The target was a DUF4019 domain-containing protein from Thioclava, and the binder was a 70-residue minibinder. All structures and binding outcomes here were computed, and none was measured in an experiment.

Target sequence: MRRTLALLVLALSGHAAIAAPDYLDDRSTPAALVRSLYNAISLQQYARAWSYFADAEKERDYADFAKGYADTAAASVTVGPVTSEGAAGSIYTTLGVTVTARTTDGNTESFGGCYVVRQIQPAIQEPPFTPLQIEDGHLVPRPADDAMPSSCDAQGKPQF

Starting design: MYLELELDGKKSYVAIYEKLEPGEEPEKVTIAHPAGWNYIFYDELSELYSEEDVEKIKEKAKEIIEKENQ

The two are predicted to dock like this:
């Protein structure tokens, strides 16, 4: 009973790697925003990914942004250290993160660094409303077992 | 303008959005990695990149500036 039927097990072992994630667009917290960024990347929804960034970051180039992810089939993020500071009508949150990227050619690559998320206090805003936005990011390649920064400074520079 | 390079064995890109003349250095540079980017002061690159990779980044930055003045 272990003949060619045992080979069907190989078909079952592939299920976990293929499924696209469900759509996630959650701007309610800095961590949720960053998770939504990588949800958008994993769904190849680059306009939505781009939408999570502050307008100052968008002065760069959307085409360059999208091209930077063209070889990324999926990405997952893990959030580590989180600190927040208030300044001049905003709350700035720094997040230490690791990111695992699966490339379109099947490789796995690991990154670590920090994001800075700005919340302009909702009560002082007038239309158009500015939701939570990614203000800055400093991610670099890291060994998979040593990717999480020990700390992030106020500008989002990681310490490893 | 951006240019492709290899950093730590991985495909990455360098971009500069400042308007510069040949021989000038940018204040900041963007390094785009497959899972994110790093927008960093040019004189702070060695804080996050190896000496070899810093040299590659700076060579690409000079190339971008020269090409934008062609």
């Amino acid at each position: 009973m272990r003949r060619t039927l045992a080979l069907l097990v190989l078909a079952l072992s592939g299920h976990a790697a293929i499924a696209a994630p469900d759509y996630l667009d959650d701007r309610s917290t800095p961590a949720a925003l960053v998770r939504s960024l990588y949800n958008a990347i994993s769904l190849q929804q680059y306009a939505r990914a781009w939408s999570y960034f502050a307008d100052a970051e968008k002065e760069r180039d959307y085409a360059d942004f999208a091209k930077g992810y063209a070889d990324t089939a999926a990405a997952s993020v893990t959030v580590g250290p989180v600190t927040s500071e208030g300044a001049a009508g905003s709350i700035y949150t720094t997040l230490g993160v690791t990111v695992t990227a699966r490339t379109t050619d099947g490789n796995t690559e690991s990154f670590g660094g920090c994001y800075v998320v700005r919340q302009i206090q909702p009560a002082i805003q007038e239309p158009p409303f500015t939701p939570l936005q990614i203000e800055d990011g400093h991610l670099v390649p890291r060994p998979a077992d040593d990717a999480m920064p020990s700390s992030c400074d106020a500008q989002g520079k990681p310490q490893f | 303008m951006y240019l492709e390079l290899e950093l730590d064995g991985k495909k990455s890109y360098v971009a500069i959005y400042e308007k510069l003349e040949p021989g000038e250095e940018p204040e900041k540079v963007t390094i785009a990695h497959p899972a994110g980017w790093n927008y960093i002061f040019y004189d702070e690159l060695s804080e996050l990149y190896s000496e070899e990779d810093v040299e590659k980044i700076k060579e690409k930055a000079k190339e971008i500036i020269e090409k934008e003045n062609q």

In the starting model, the binder's fourth strand lay along a target strand, with W37 and Y39 making backbone hydrogen bonds to target L139 and G137. Binder H33, P34 and A35 gathered around target F111, while binder Y2 and Y17 met the helix carrying target D64. Salt bridges joined binder K11 to target D71, and binder E44 and E47 to target K157. Each trial was made on the best design so far, called the template, and compared with it.

## Trial 1: P34S

P34S was predicted to be advantageous. In this binder loop, proline had rested against target F111. Serine gave that up, kept the backbone hydrogen bond to target T72 and added a hydrogen bond to target E109, whose carboxylate plausibly suited a small hydroxyl donor. Next door, binder H33 shifted from target P141 to L139. S34 entered the template.

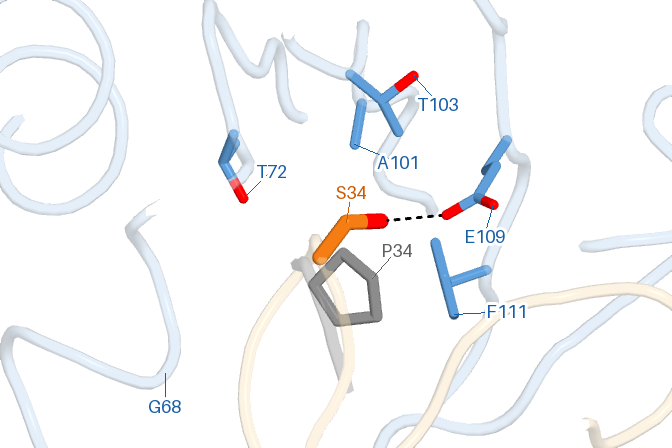
P34S, with the old side chain in gray, the new one in orange, and target residues including T72, E109 and F111 in blue. Each close-up shows one of several predicted models, with close polar atoms joined by dashes; a bond that most other predictions lack is treated as absent in the text.

## Trial 2: L7I and H33E

Together, L7I and H33E were far inferior by the score, and the binder could not be placed reliably. L7, in the first strand, had only grazed target P141. H33, in the third, had packed against target F111 and L139 and hydrogen-bonded to the L139 backbone. A negative charge in that largely nonpolar spot seemed the likelier cause, although the substitutions were not separated.

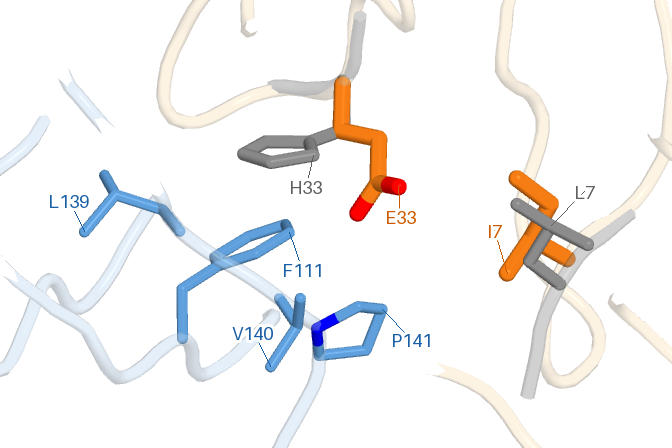
H33E and L7I with target F111, L139, V140 and P141.

## Trial 3: Y2F and I40V

Y2F with I40V made the design more likely to bind, by the model. The loop tyrosine had only brushed target D64 in the template, whereas phenylalanine lay against target D64, K67 and G68. Binder position 40, in the fourth strand, stayed at the fringe of target H138. Closer seating of the ring on the helix may have explained the gain, but credit belonged to the pair, and both were carried forward.

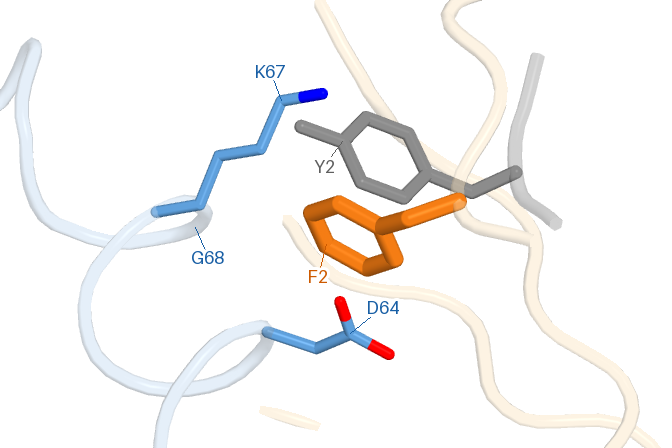
Y2F beside target D64, K67 and G68.

## Trial 4: D8N

D8N was predicted to be damaging and was dropped. Aspartate and asparagine both packed against target P141 from this binder loop, and elsewhere binder Y39 lost contact with target E57. The contacts offered no clear reason why removing the charge should hurt.

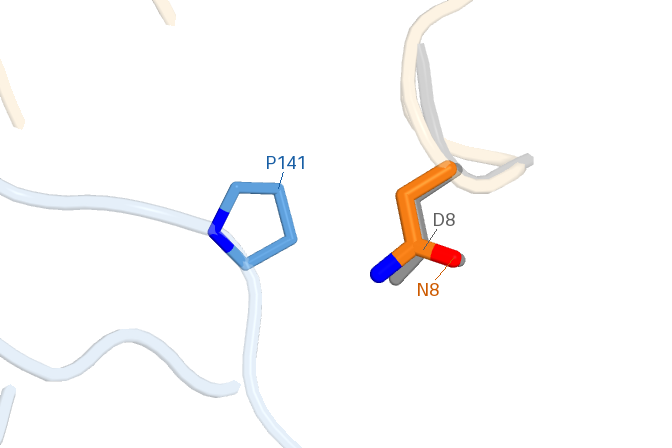
D8N next to target P141.

## Trial 5: Y17F

With Y17F, the model rated the design much less likely to bind. The loop tyrosine had packed against target D61 and D64 and hydrogen-bonded to D64. Phenylalanine touched target R60 and D64 but could not make that bond, and binder F2 came away from target G68. Since only a hydroxyl had been removed, its bond to the carboxylate appeared to be an important anchor.

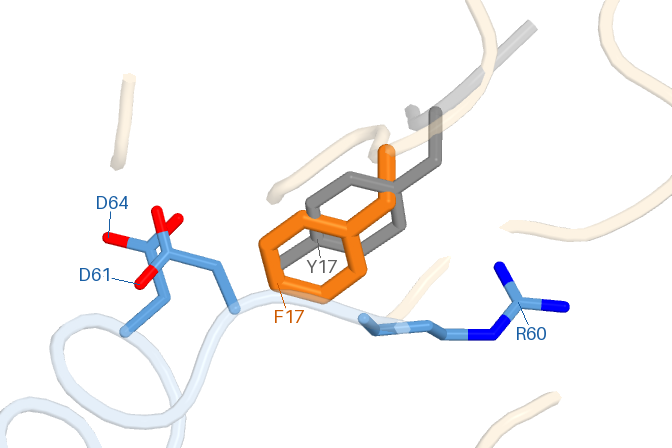
Y17F among target R60, D61 and D64.

## Trial 6: F2N and S34N

The combination of F2N and S34N was predicted to be severely damaging. Binder N2 hardly reached the target helix that phenylalanine had covered. Binder N34 kept the hydrogen bonds that serine had made, added another to target T72, and packed against target T72 and F111. Either the lost ring outweighed these additions or asparagine fitted the loop less well than its contacts suggested.

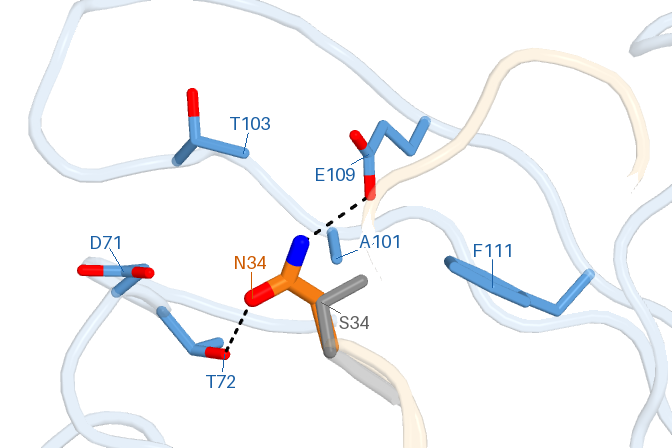
S34N with target residues including T72, E109 and F111.

## Trial 7: S34P and N38T

S34P with N38T fell far below the template by the score. Proline again leaned on target F111, at the cost of the hydrogen bond to target E109. In the binder's fourth strand, threonine still touched target H138 but lacked asparagine's hydrogen bond to the target L139 backbone, perhaps because it was too short. Binder H33 also lost its bond and packing to L139, so the harm could have arisen at either site.

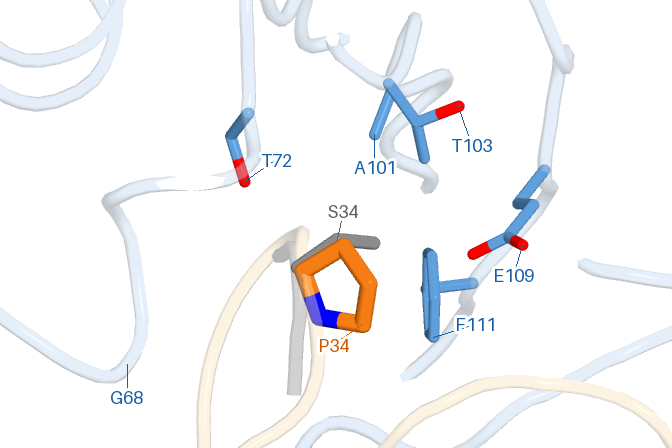
S34P near target T72, T103, E109 and F111.

## Trial 8: H33L

H33L was predicted to be strongly damaging. Leucine preserved the contact with target F111 but neither packed against target L139 nor bonded to its backbone. New salt bridges, from binder K10 to target E109 and binder K28 to target D136, did not compensate. The site seemed to need histidine's combination of a flat ring and a polar nitrogen, which an aliphatic side chain could not supply.

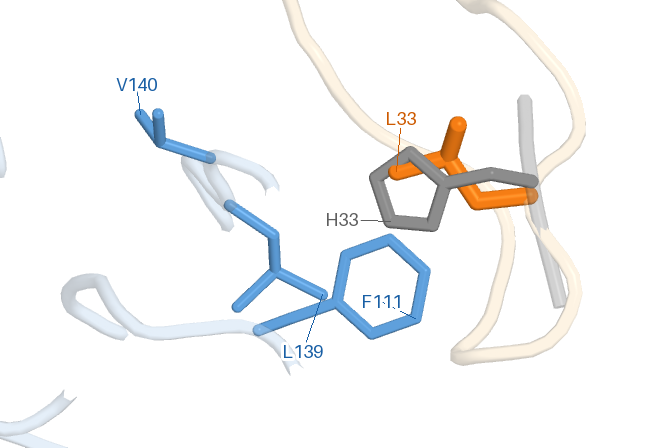
H33L alongside target F111, L139 and V140.

## Trial 9: S12H and Y39L

The design carrying S12H and Y39L was superior by the score and became the template. In the binder's second strand, histidine lightly touched target P141, where serine had had no lasting contact. In the fourth, leucine kept the backbone hydrogen bond to target H138 and packed against target E59 instead of E57. Binder Y17 and W37 both regained contact with target R60. That repacking may have helped, but neither substitution was tested alone.

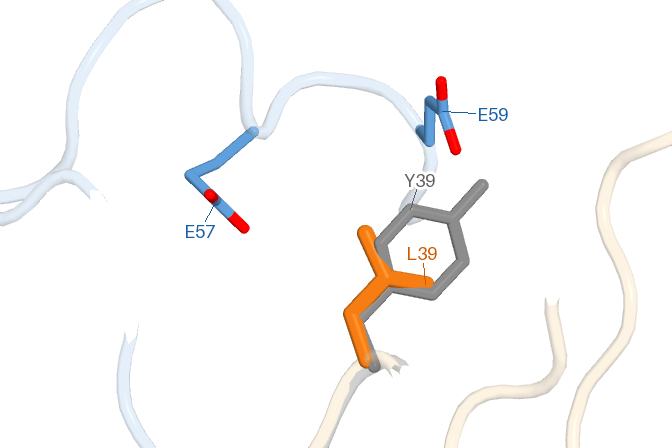
Y39L with target E57 and E59.

## Trial 10: F2V and A35G

F2V and A35G left the design less likely to bind, by the model. Valine reached target D64 but not K67 or G68. Glycine kept the binder loop's backbone hydrogen bond to target Y38 but lacked the methyl group that had nestled against target V99 and F111. Both substitutions removed nonpolar packing, which probably outweighed a new hydrogen bond from binder Y13 to target D71.

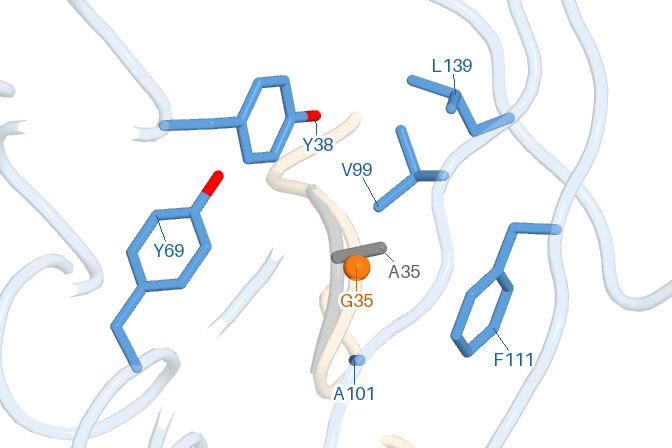
A35G with target residues including Y38, V99 and F111.

## Trial 11: W37K

W37K was far inferior by the score and gave no dependable model of the complex. From the binder's fourth strand, tryptophan had spanned target R60, D64, F65 and Y69. A flexible, charged lysine presumably could not replace a broad ring against this partly aromatic surface.

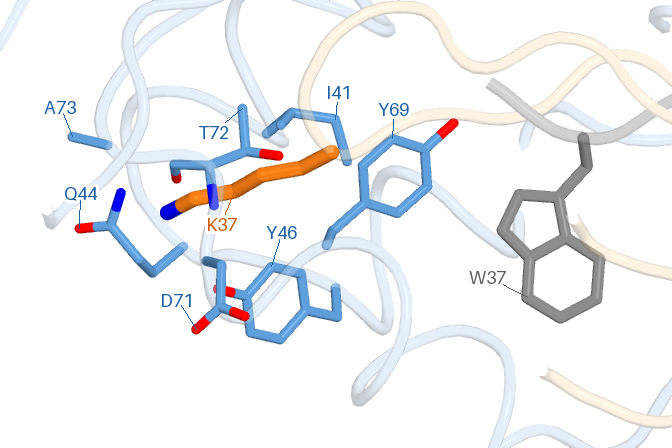
W37K laid onto the earlier design's pose, with target residues including Y69, D71 and T72.

## Trial 12: S34P

On its own, S34P was predicted to be damaging. Proline kept the backbone bond to target T72 and packed against target T103 and F111, but the hydrogen bond to target E109 disappeared. Binder K10 also left target F111, and binder Y13 traded packing at target G68 for a bond to D71. As in trial 1, serine's polar contact seemed worth more than proline's packing.

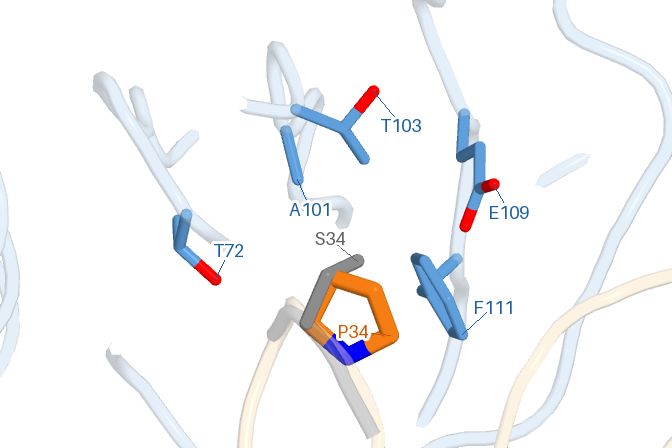
S34P beside target T72, A101, T103, E109 and F111.

## Trial 13: S34P and N38T

Repeated on the current template, S34P with N38T made binding much less likely, by the model. Proline made the same contacts as in trial 12, and threonine again lacked the hydrogen bond to the target L139 backbone. The drop was larger than with S34P alone, which suggested that binder N38 and its bond mattered, at least alongside proline.

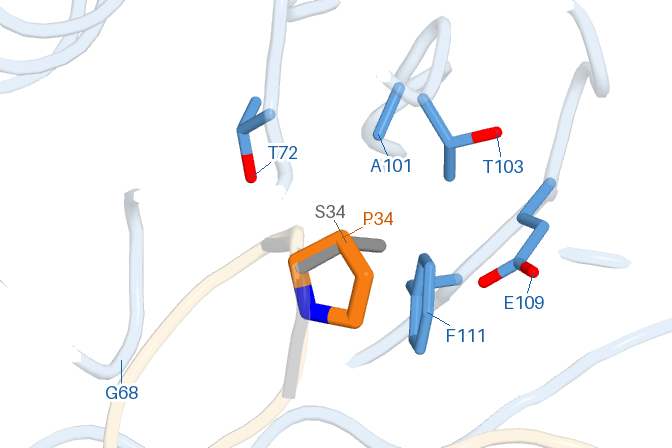
S34P with target residues including G68, T72, E109 and F111.

## Trial 14: K11F and Y17N

Heavy damage was predicted for K11F with Y17N. In the binder's second strand, phenylalanine forfeited the salt bridge to target D71 and found no steady partner. Binder N17 only skimmed target D61 and D64, without tyrosine's packing or hydrogen bond. The result agreed with trial 5, though the share due to K11F remained unknown.

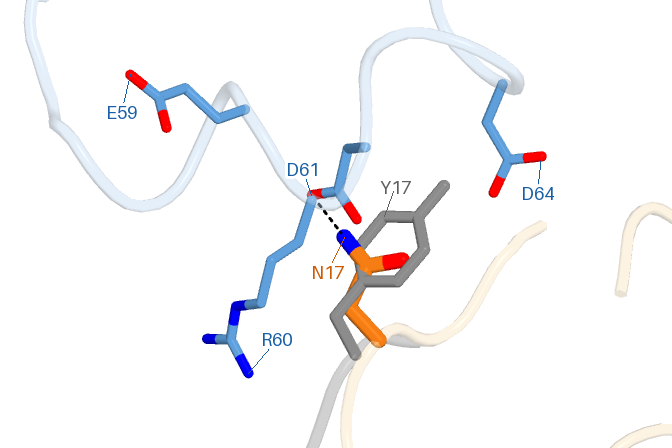
Y17N near target E59, R60, D61 and D64.

## Trial 15: F2K and A35F

F2K with A35F was greatly inferior by the score, and the model did not settle on a bound arrangement. Lysine removed the ring that had covered target D64, K67 and G68. Phenylalanine may have been too large for the space that alanine had filled beside target V99 and F111. Either change could have been responsible.

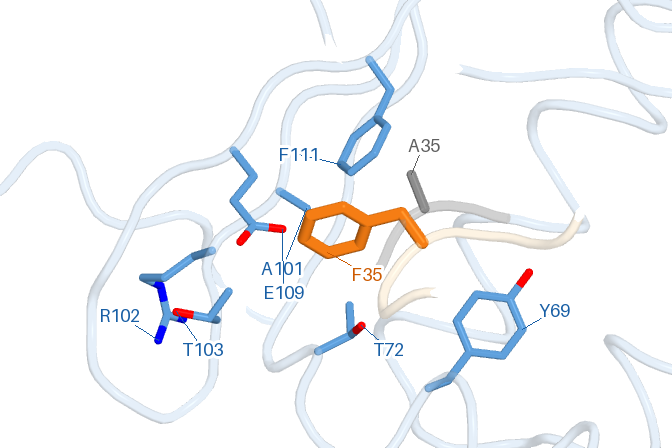
A35F among target residues including Y69, T72, A101 and F111.

## Trial 16: H33D and L48V

By the model, H33D with L48V was far less likely to bind, and its placement on the target was uncertain. The binder's loop residue L48 had packed against target H138 and P158, so shortening it may have contributed. Aspartate put a negative charge where histidine had met target F111 and L139, and trials 2 and 8 made this the stronger suspect.

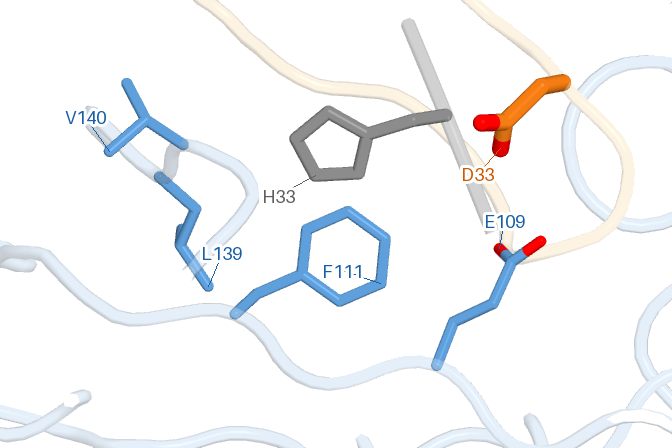
H33D with target E109, F111, L139 and V140.

## The final design

The best design was the template from trial 9, carrying Y2F, S12H, P34S, Y39L and I40V. It was far superior to the starting design by the score, and its interface was predicted with confidence.

Final sequence: MFLELELDGKKHYVAIYEKLEPGEEPEKVTIAHSAGWNLVFYDELSELYSEEDVEKIKEKAKEIIEKENQ

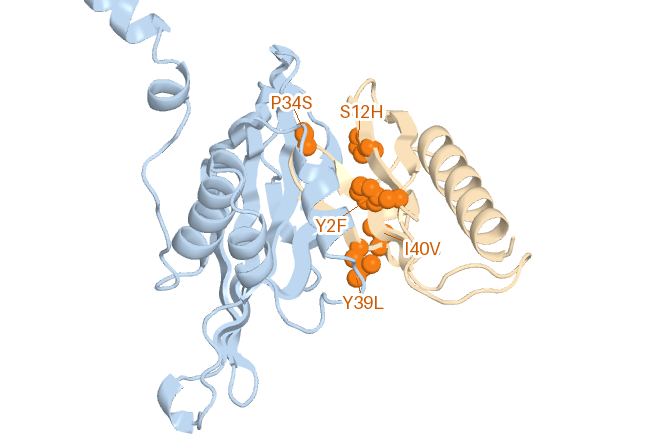
The whole final complex, with the target in pale blue, the binder in pale orange and side chains that differ from the start as orange spheres.

## What the predictions favored

Around target F111 and L139, the predictions favored close packing combined with specific hydrogen bonds. That meant histidine at binder position 33 and asparagine at 38, both bonding to the target L139 backbone, and serine at binder position 34 for target E109. Alanine appeared to be a suitable size at binder position 35, though it was only changed in pairs.

Along the target helix, they favored aromatic binder residues: tryptophan at 37, tyrosine at 17 with its hydroxyl on target D64, and, on evidence from paired substitutions, phenylalanine at 2. Binder L39 held a backbone bond to target H138. Salt bridges from binder K11, K28, E44 and E47 completed the interface, but their individual worth was not established.

The changes to avoid, by these predictions, were leucine or an acid at binder position 33, lysine at 37, loss of the hydroxyl at 17, proline at 34 and asparagine at 8. Less directly, they argued against threonine at 38, a nonaromatic residue at 2, and either glycine or a bulky ring at 35.